# A minibinder against the catalytic subunit of molybdopterin synthase

A tryptophan on a β-strand is the landmark of this site, offering a binder the broad face of its indole ring. It belongs to the molybdopterin synthase catalytic subunit of a Phycisphaerae bacterium, and the binder is a 75-residue miniprotein. All structures and effects on binding described here are computed, and none has been tested by experiment.

Target sequence: MAARGGNPRAETVGASSMSRELNVDTQRGYHELMEDAHERFDVQLTDGPVPDARIAHAAGGGICTFEGVTRPESHPEHGPLRSLEYEAYRPMAHRMMAELATAAADRWPCHSIIIHHSIGEVPVGERSVFIGVDCDHRADAFEACRWLIDTLKERVPIWKRERWEGGSTWVEGERIATGAS

Starting binder sequence: MSDFIEPAIELPKAGSVIDYFISEYPDLEEELREALAKNEDGIYRIKLELDDDGEVRAITLRAPDGTETRFELEK

Predicted complex (target, then binder):
Amino acid sequence: MAARGGNPRAETVGASSMSRELNVDTQRGYHELMEDAHERFDVQLTDGPVPDARIAHAAGGGICTFEGVTRPESHPEHGPLRSLEYEAYRPMAHRMMAELATAAADRWPCHSIIIHHSIGEVPVGERSVFIGVDCDHRADAFEACRWLIDTLKERVPIWKRERWEGGSTWVEGERIATGAS
Amino acid sequence: MSDFIEPAIELPKAGSVIDYFISEYPDLEEELREALAKNEDGIYRIKLELDDDGEVRAITLRAPDGTETRFELEK
Repeated sequence: MAARGGNPRAETVGASSMSRELNVDTQRGYHELMEDAHERFDVQLTDGPVPDARIAHAAGGGICTFEGVTRPESHPEHGPLRSLEYEAYRPMAHRMMAELATAAADRWPCHSIIIHHSIGEVPVGERSVFIGVDCDHRADAFEACRWLIDTLKERVPIWKRERWEGGSTWVEGERIATGAS
Repeated sequence: MSDFIEPAIELPKAGSVIDYFISEYPDLEEELREALAKNEDGIYRIKLELDDDGEVRAITLRAPDGTETRFELEK
């Protein structure tokens, strides 16, 4: 079952000056501000493996990136891993990823942030997540990048399923939380 | 044709899902928070029922003891 929502409803708060800027932009041209915000925060859910990405036009002295790649593994009963398959309700997952970018920029002085995550199948050897951060100093870049990937994995509801040559298994929580944790 | 998503979700992600839908449907905040709070030590399963446009039309929370609470999402 695919978790596709076509329409985010959130007009949320965001505390964010982003919301107020969009309102002001109604007077100045909404399209123009959306493109500028898009250039600084690049948040995407991608069908299949995440394409190559990089921080363009770096403004700071410290760039940190993280890539998550599907590793080869073997299951005792199902044989070699073929791929991971990711599912999400996209409007919800996208908004939460965007909120993480905003939160990181509030904590660390980041000039730009990229968060890309796969939906659908990602074969062994292919990239499922890319995070890039451009900060003035390397300590901030390392901290922001680490916080972003850790928080994304902990809080953003993107689920994965392992597809082995001999079957599939869900990776999420069920084995951990059914009274054994 | 409607589809749904029903993975098992650990508490941090369940809270994130609940917060998202509270922001979309503020009238449900108290009920959604109460349902989450009753299961602070367990795993939720959250089922999202989608309409033909891919919008969520209902959420079902299933507690570890099998109790289900369904919330209709109407505009």

The tryptophan is Trp159, and the binder's first strand runs over it with Ile5, Pro7 and Ile9. The binder's first helix lies along the target's Glu154–Ile158 stretch and reaches Met92, Arg95 and Met96 on a target helix, while Leu48 and Val56 of the binder meet the target's Tyr89. Each mutant is made from the running best and compared with it.

## p.Phe4Tyr + p.Tyr20Trp + p.Ile43Leu

The binder's helical Tyr20 rests against the target's Tyr89, Pro91, Met92 and Arg95, whereas Phe4 and Ile43 have no stable contact. The combination is predicted to be strongly deleterious, and no reliable binding mode emerges. An indole may be too large for position 20, though the other changes could contribute.

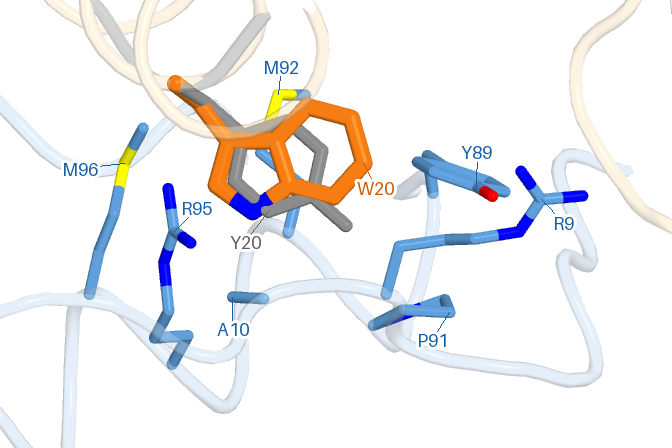
The p.Tyr20Trp change laid onto the earlier pose near target Tyr89, Met92 and Arg95, with the old side chain gray, the new one orange and target residues blue. Throughout, dashed lines are the polar contacts of just the one model drawn; the text follows the consensus of the predictions, so the two can differ.

## p.Pro7Ala

Pro7, in the binder's first strand, lies against the target's Trp159. The alanine mutant outperforms the starting design in silico and becomes the running best. Ala7 keeps the tryptophan contact as the binder shifts, bringing its Phe4 to target Ala177 and its Pro12 to target Arg155. A small residue with a free backbone NH may suit this strand better than a proline ring.

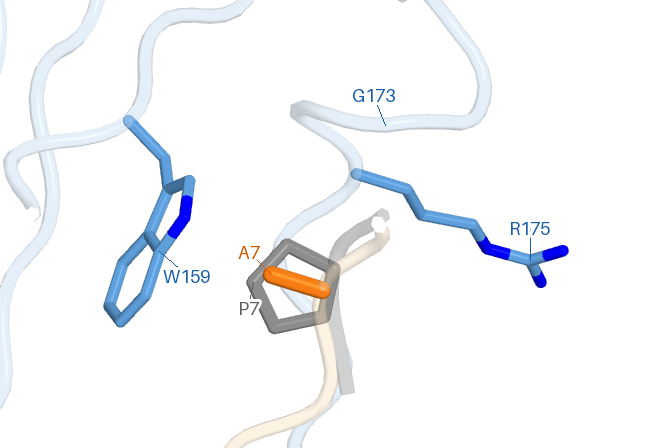
The p.Pro7Ala change near target Trp159, Gly173 and Arg175.

## p.Ala8Pro + p.Ile59Leu

Binder Ala8 touches the target's Gly173 and shares a backbone hydrogen bond with it, while Ile59, in the third strand, has no lasting contact. The pair is predicted to be beneficial, and both changes are carried forward. In the adjusted pose, the Pro8 backbone hydrogen-bonds to target Trp159, and binder Ile46 reaches that ring as Ile9 leaves it. Binder Lys13 swaps its backbone partner from target Ile158 to Lys153. Proline may fix a useful bend, but its effect cannot be separated from that of Leu59.

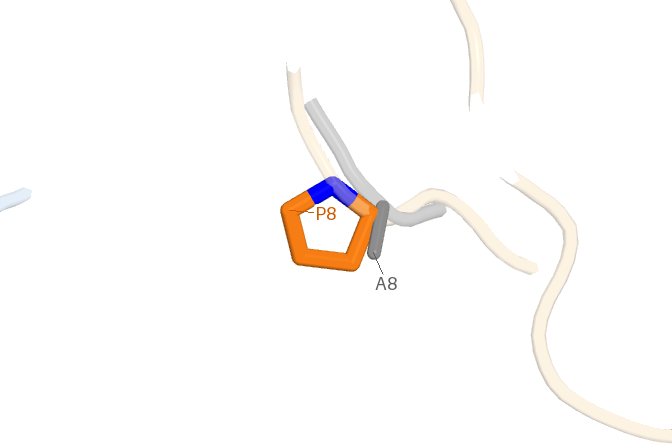
The p.Ala8Pro change, with no target residue close enough to be drawn.

## p.Ile5Leu

Ile5 of the first strand sits among the target's Glu87, Tyr89 and Trp159. Leucine here is predicted to be neutral, so the running best stands. Leu5 contacts target Ala88 and Trp159, and binder Ile9 returns to the tryptophan. Either aliphatic shape seems able to cover this patch.

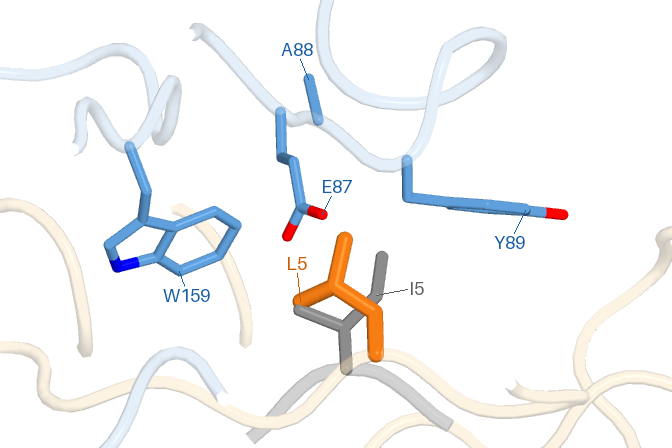
The p.Ile5Leu change among target Glu87, Ala88, Tyr89 and Trp159.

## p.Ser2Val + p.Lys13Phe

Binder Ser2 only grazes the target's Ala180. Lys13, on the first helix, lies along target residues Glu154 to Pro157 and hydrogen-bonds to the backbones of Lys153 and Val156. This mutant underperforms badly in silico. The binder moves, Val2 holds no contact, and Phe13 covers the same stretch plus target Ala177 and Thr178. The likelier cost is the lost amine, since a phenyl ring offers backbone carbonyls no donor.

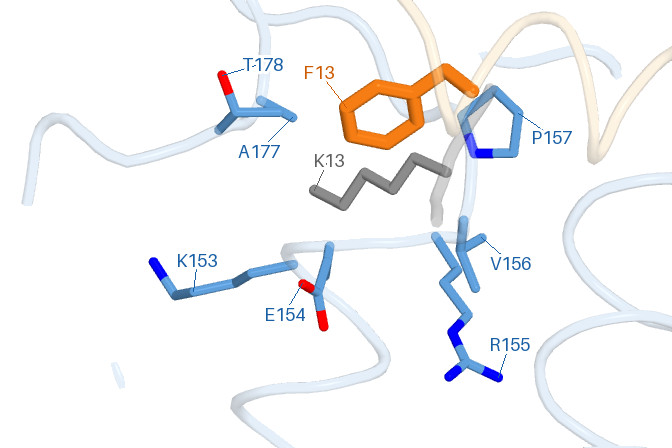
The p.Lys13Phe change beside target Lys153–Pro157, Ala177 and Thr178.

## p.Met1Val

The binder's first residue brushes the target's Ala180 and Ser181. Valine makes no appreciable difference in silico and is not kept. Val1 has no persistent contact, and the binder shifts, dropping the bond from its Lys13 to target Lys153. Neither that bond nor the terminal side chain appears essential.

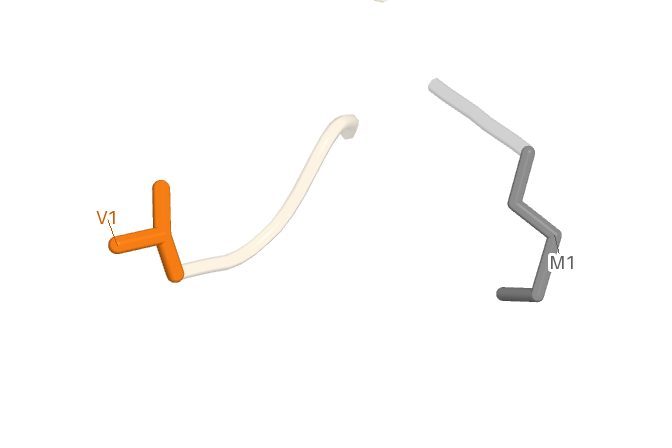
The p.Met1Val change, with no target residue near enough to show.

## p.Lys13Tyr + p.Tyr20Trp

Both changes fall on the binder's first helix, where Lys13 engages the target's Lys153–Pro157 stretch and Tyr20 meets Tyr89, Met92 and Arg95. The predicted effect is severely deleterious, leaving no trustworthy pose to inspect. Larger rings at two well-engaged positions may keep the helix from seating, and either could be responsible.

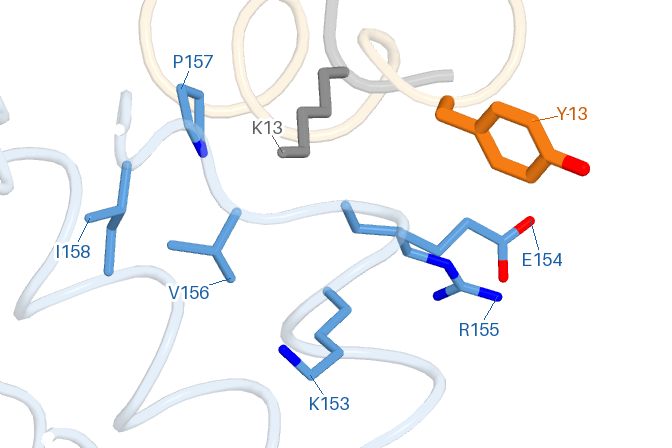
The p.Lys13Tyr change laid onto the earlier pose beside target Lys153–Ile158.

## p.Ile46Asp

Ile46 extends from the binder's second strand to the target's Trp159. With aspartate there, the design underperforms by a wide margin in silico and finds no dependable placement. A short carboxylate is a poor substitute for hydrocarbon against an indole, and it might also disturb the binder's own fold.

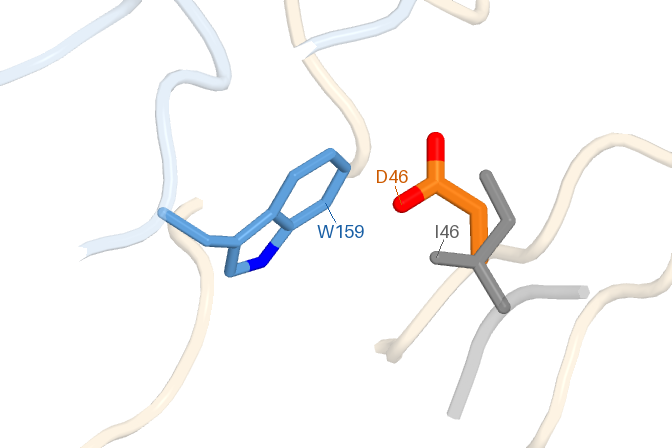
The p.Ile46Asp change laid onto the earlier pose next to target Trp159.

## p.Ala7Ile + p.Val17Thr + p.Val56Ile

Binder Ala7 touches the target's Trp159, helical Val17 touches Met92 and Pro157, and loop residue Val56 touches Tyr89. Together the changes are predicted to be highly deleterious. Ile7 and Ile56 keep their partners, but Thr17 loses Pro157. As the binder shifts, its Tyr20 leaves Tyr89 and its Ile46 leaves Trp159. Added bulk may pry the surfaces apart, with the polar threonine another possible cause.

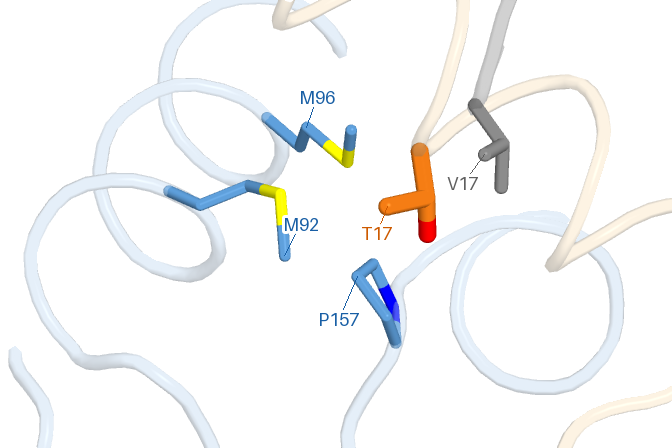
The p.Val17Thr change near target Met92, Met96 and Pro157.

## p.Lys13Arg + p.Leu48Pro

Binder Lys13 donates hydrogen bonds to the target backbone at Lys153 and Val156, and Leu48, in the second strand, leans on target Tyr89. In silico the mutant underperforms drastically, with no credible complex. Proline could break the strand while removing a nonpolar contact, so this says little about whether arginine alone would be tolerated.

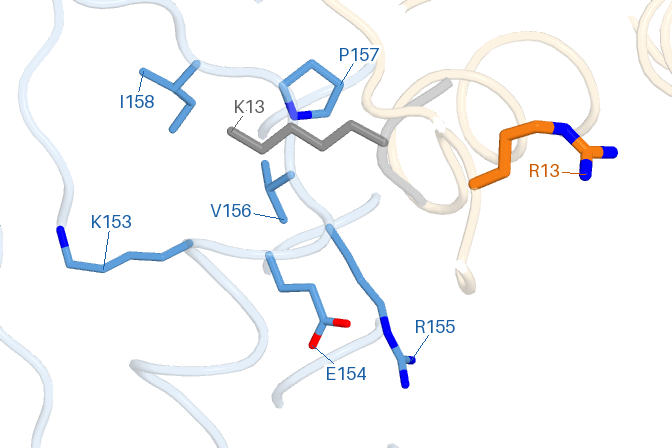
The p.Lys13Arg change laid onto the earlier pose along target Lys153–Ile158.

## p.Ile5Glu

Binder Ile5 spans the target's Glu87, Tyr89 and Trp159. Glutamate is predicted to be strongly deleterious. Glu5 abandons that patch and merely skims target Glu174, while the displaced binder loses the contact between its Ile46 and Trp159. Given that leucine is tolerated, the position probably needs a nonpolar side chain, and Glu87 may repel an acid.

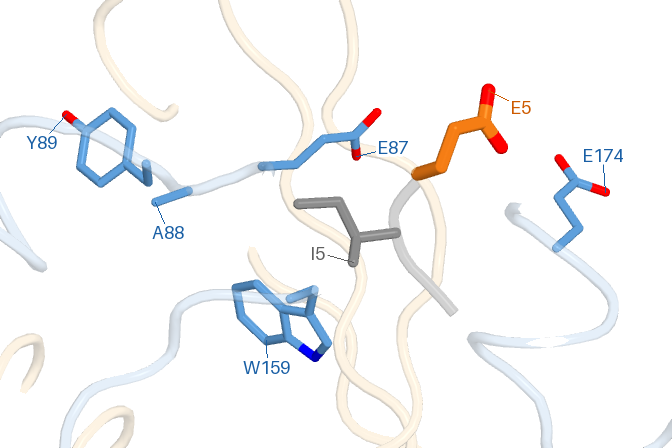
The p.Ile5Glu change with target Glu87, Tyr89, Trp159 and Glu174.

## p.Pro8Ala + p.Gly54Ala

The backbone of binder Pro8 hydrogen-bonds to the target's Trp159, and Gly54, in a loop, lightly touches Tyr89. This pair underperforms the running best in silico. Ala8 makes only glancing contacts with Trp159 and target Glu172–Glu174, although the Ala54 backbone gains a hydrogen bond to Tyr89. The result fits a useful role for Pro8, but losing a flexible glycine could also strain the loop.

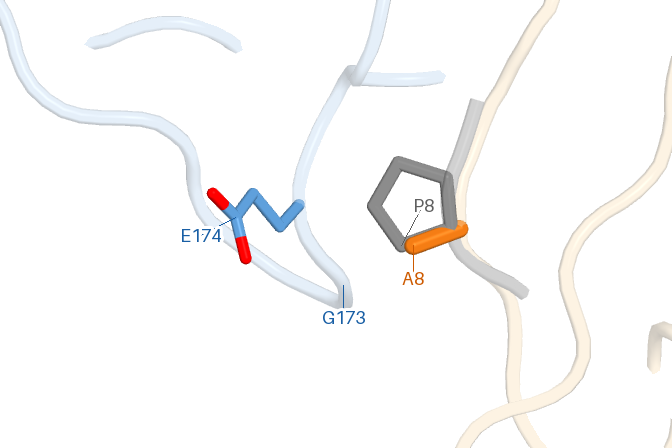
The p.Pro8Ala change near target Gly173 and Glu174.

## p.Val17Thr

Binder Val17, between the target's Met92 and Pro157, now changes on its own. Threonine is predicted to be deleterious, though less so than the earlier triple change. The pose moves, and Thr17 again keeps Met92 but loses Pro157. Because the two side chains are similar in size, the hydroxyl is the likely liability in this nonpolar spot.

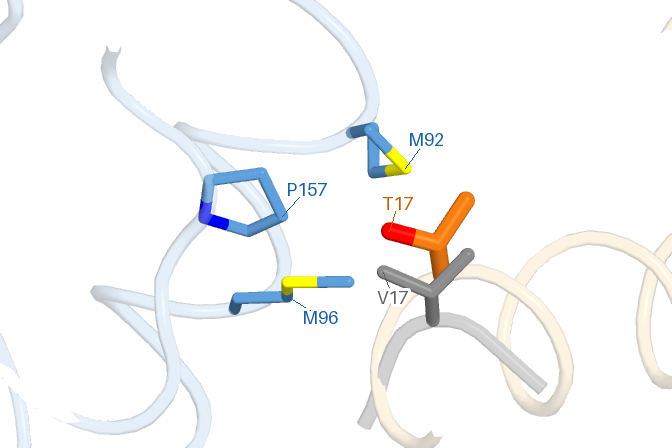
The p.Val17Thr change with target Met92, Met96 and Pro157.

## p.Pro12Tyr + p.Lys13Glu + p.Ser16Val

Along the binder's first helix, Pro12 meets the target's Glu154, Lys13 bonds to the neighboring backbone, and Ser16 touches Met96 while hydrogen-bonding to the Arg155 backbone. The mutant underperforms in silico. In a shifted pose, Tyr12 lies against Arg155, Glu13 hydrogen-bonds to Trp159, and Val16 contacts Met96 and Pro157. These new contacts apparently fail to make up for the lost bonds to the target backbone, though no single change can be blamed.

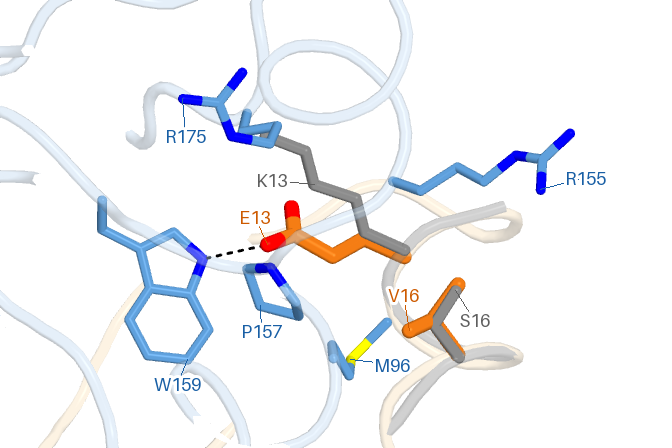
The p.Lys13Glu + p.Ser16Val changes near target Met96, Arg155, Pro157 and Trp159.

## p.Phe4Glu + p.Ala7Glu

In the binder's first strand, Phe4 has no regular partner and Ala7 rests on the target's Trp159. A large deleterious effect is predicted. The binder shifts, and Glu7 keeps the tryptophan and forms a salt bridge with target Arg161. However, it also sits close to target Glu87, which Glu4 grazes, so repulsion may outweigh the new ion pair.

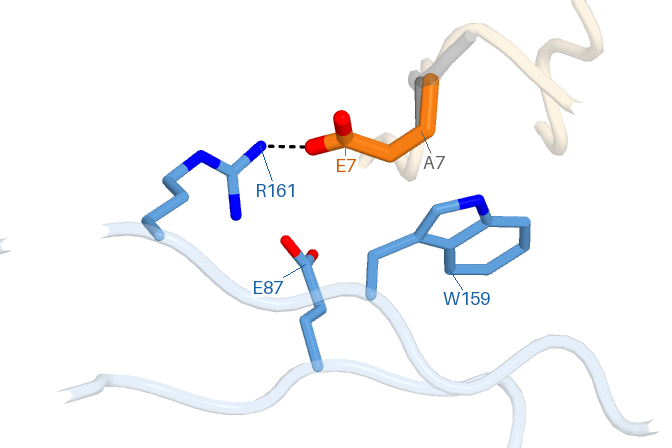
The p.Ala7Glu change among target Glu87, Trp159 and Arg161.

## p.Ile5Leu + p.Glu10Ser + p.Thr69Ser

Binder Ile5 contacts the target's Glu87, Tyr89 and Trp159, while Glu10, in a loop, and Thr69, in the fourth strand, lack stable contacts. The combination is predicted to be beneficial and becomes the running best. Leu5 keeps the same partners, Ser10 brushes target Glu154, and Ser69 stays out of contact. The pose adjusts so that Ala7 and Pro8 reach the target's Trp170, while Pro8 gives up its bond to Trp159. Since Leu5 alone is predicted to be neutral, removing an acid near Glu154 is a plausible contributor, but it is never tested separately.

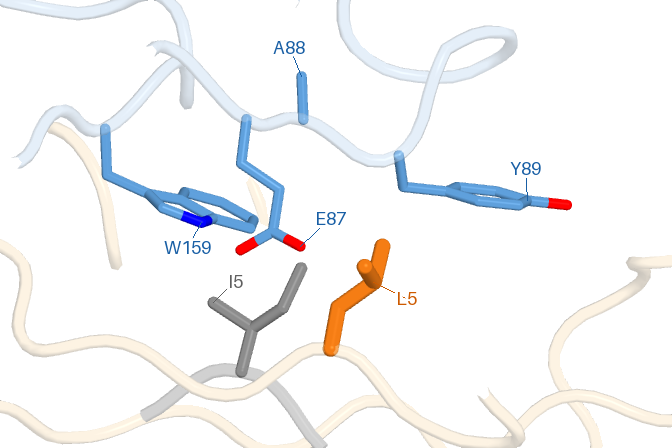
The p.Ile5Leu change beside target Glu87, Ala88, Tyr89 and Trp159.

## p.Ser16Asp + p.Tyr20Gln

Binder Ser16 touches the target's Met96 and bonds to the Arg155 backbone, and Tyr20 covers Tyr89, Met92, Arg95 and Met96. The mutant underperforms heavily in silico. Asp16 trades the backbone bond for a salt bridge to Arg155, and Gln20 hydrogen-bonds to Arg95 but does not reach Tyr89, which binder Leu5 also leaves. Polar pairings seem a poor exchange for covering this largely nonpolar surface.

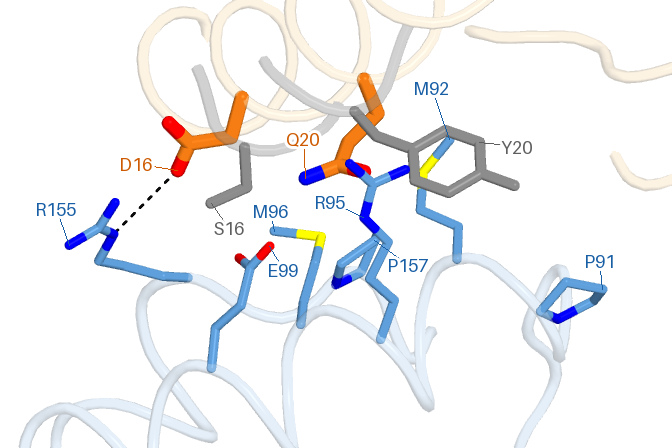
The p.Ser16Asp + p.Tyr20Gln changes near target Met92, Arg95, Met96 and Arg155.

## What the target wants

The best design overall carries p.Ile5Leu + p.Pro7Ala + p.Ala8Pro + p.Glu10Ser + p.Ile59Leu + p.Thr69Ser. It far outperforms the start in silico, and its interface is modeled with confidence.

Final binder sequence: MSDFLEAPISLPKAGSVIDYFISEYPDLEEELREALAKNEDGIYRIKLELDDDGEVRALTLRAPDGTESRFELEK

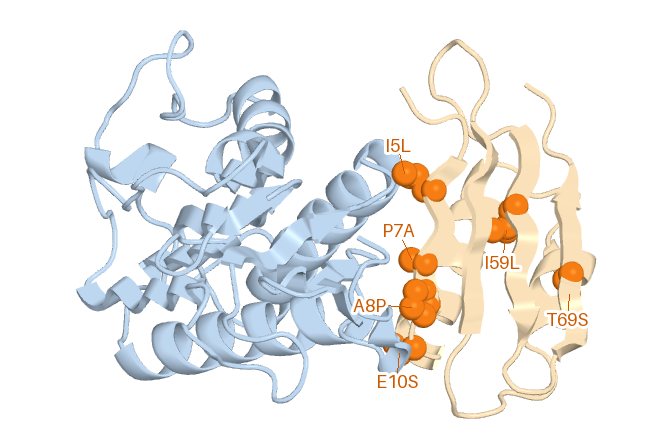
The final complex, with the target pale blue, the binder pale orange and side chains that differ from the start as orange spheres.

The predictions favor nonpolar cover for the target's Trp159 and Trp170. On the binder, that means leucine or isoleucine at 5, a small alanine at 7, probably proline at 8, and isoleucine at 46. Binder Leu48, Leu50 and Val56 extend the cover over target Tyr89.

Along the binder's helix, they favor valine at 17 against Met92 and Pro157, and tyrosine at 20 across Tyr89 and the target helix. Lys13 and Ser16 supply hydrogen bonds to the target backbone around Arg155–Ile158. The case for positions 13, 16 and 20 rests on combined changes, and binder Ser23 and Glu24, which pair with target Arg95, are never varied.

The clearest things to avoid are acids at binder positions 5 and 46 and a hydroxyl at 17. Bulk or charge at 7, aromatics at 13, tryptophan at 20 and proline at 48 are also suspect. In these models, a new salt bridge or hydrogen bond does not by itself make a better design.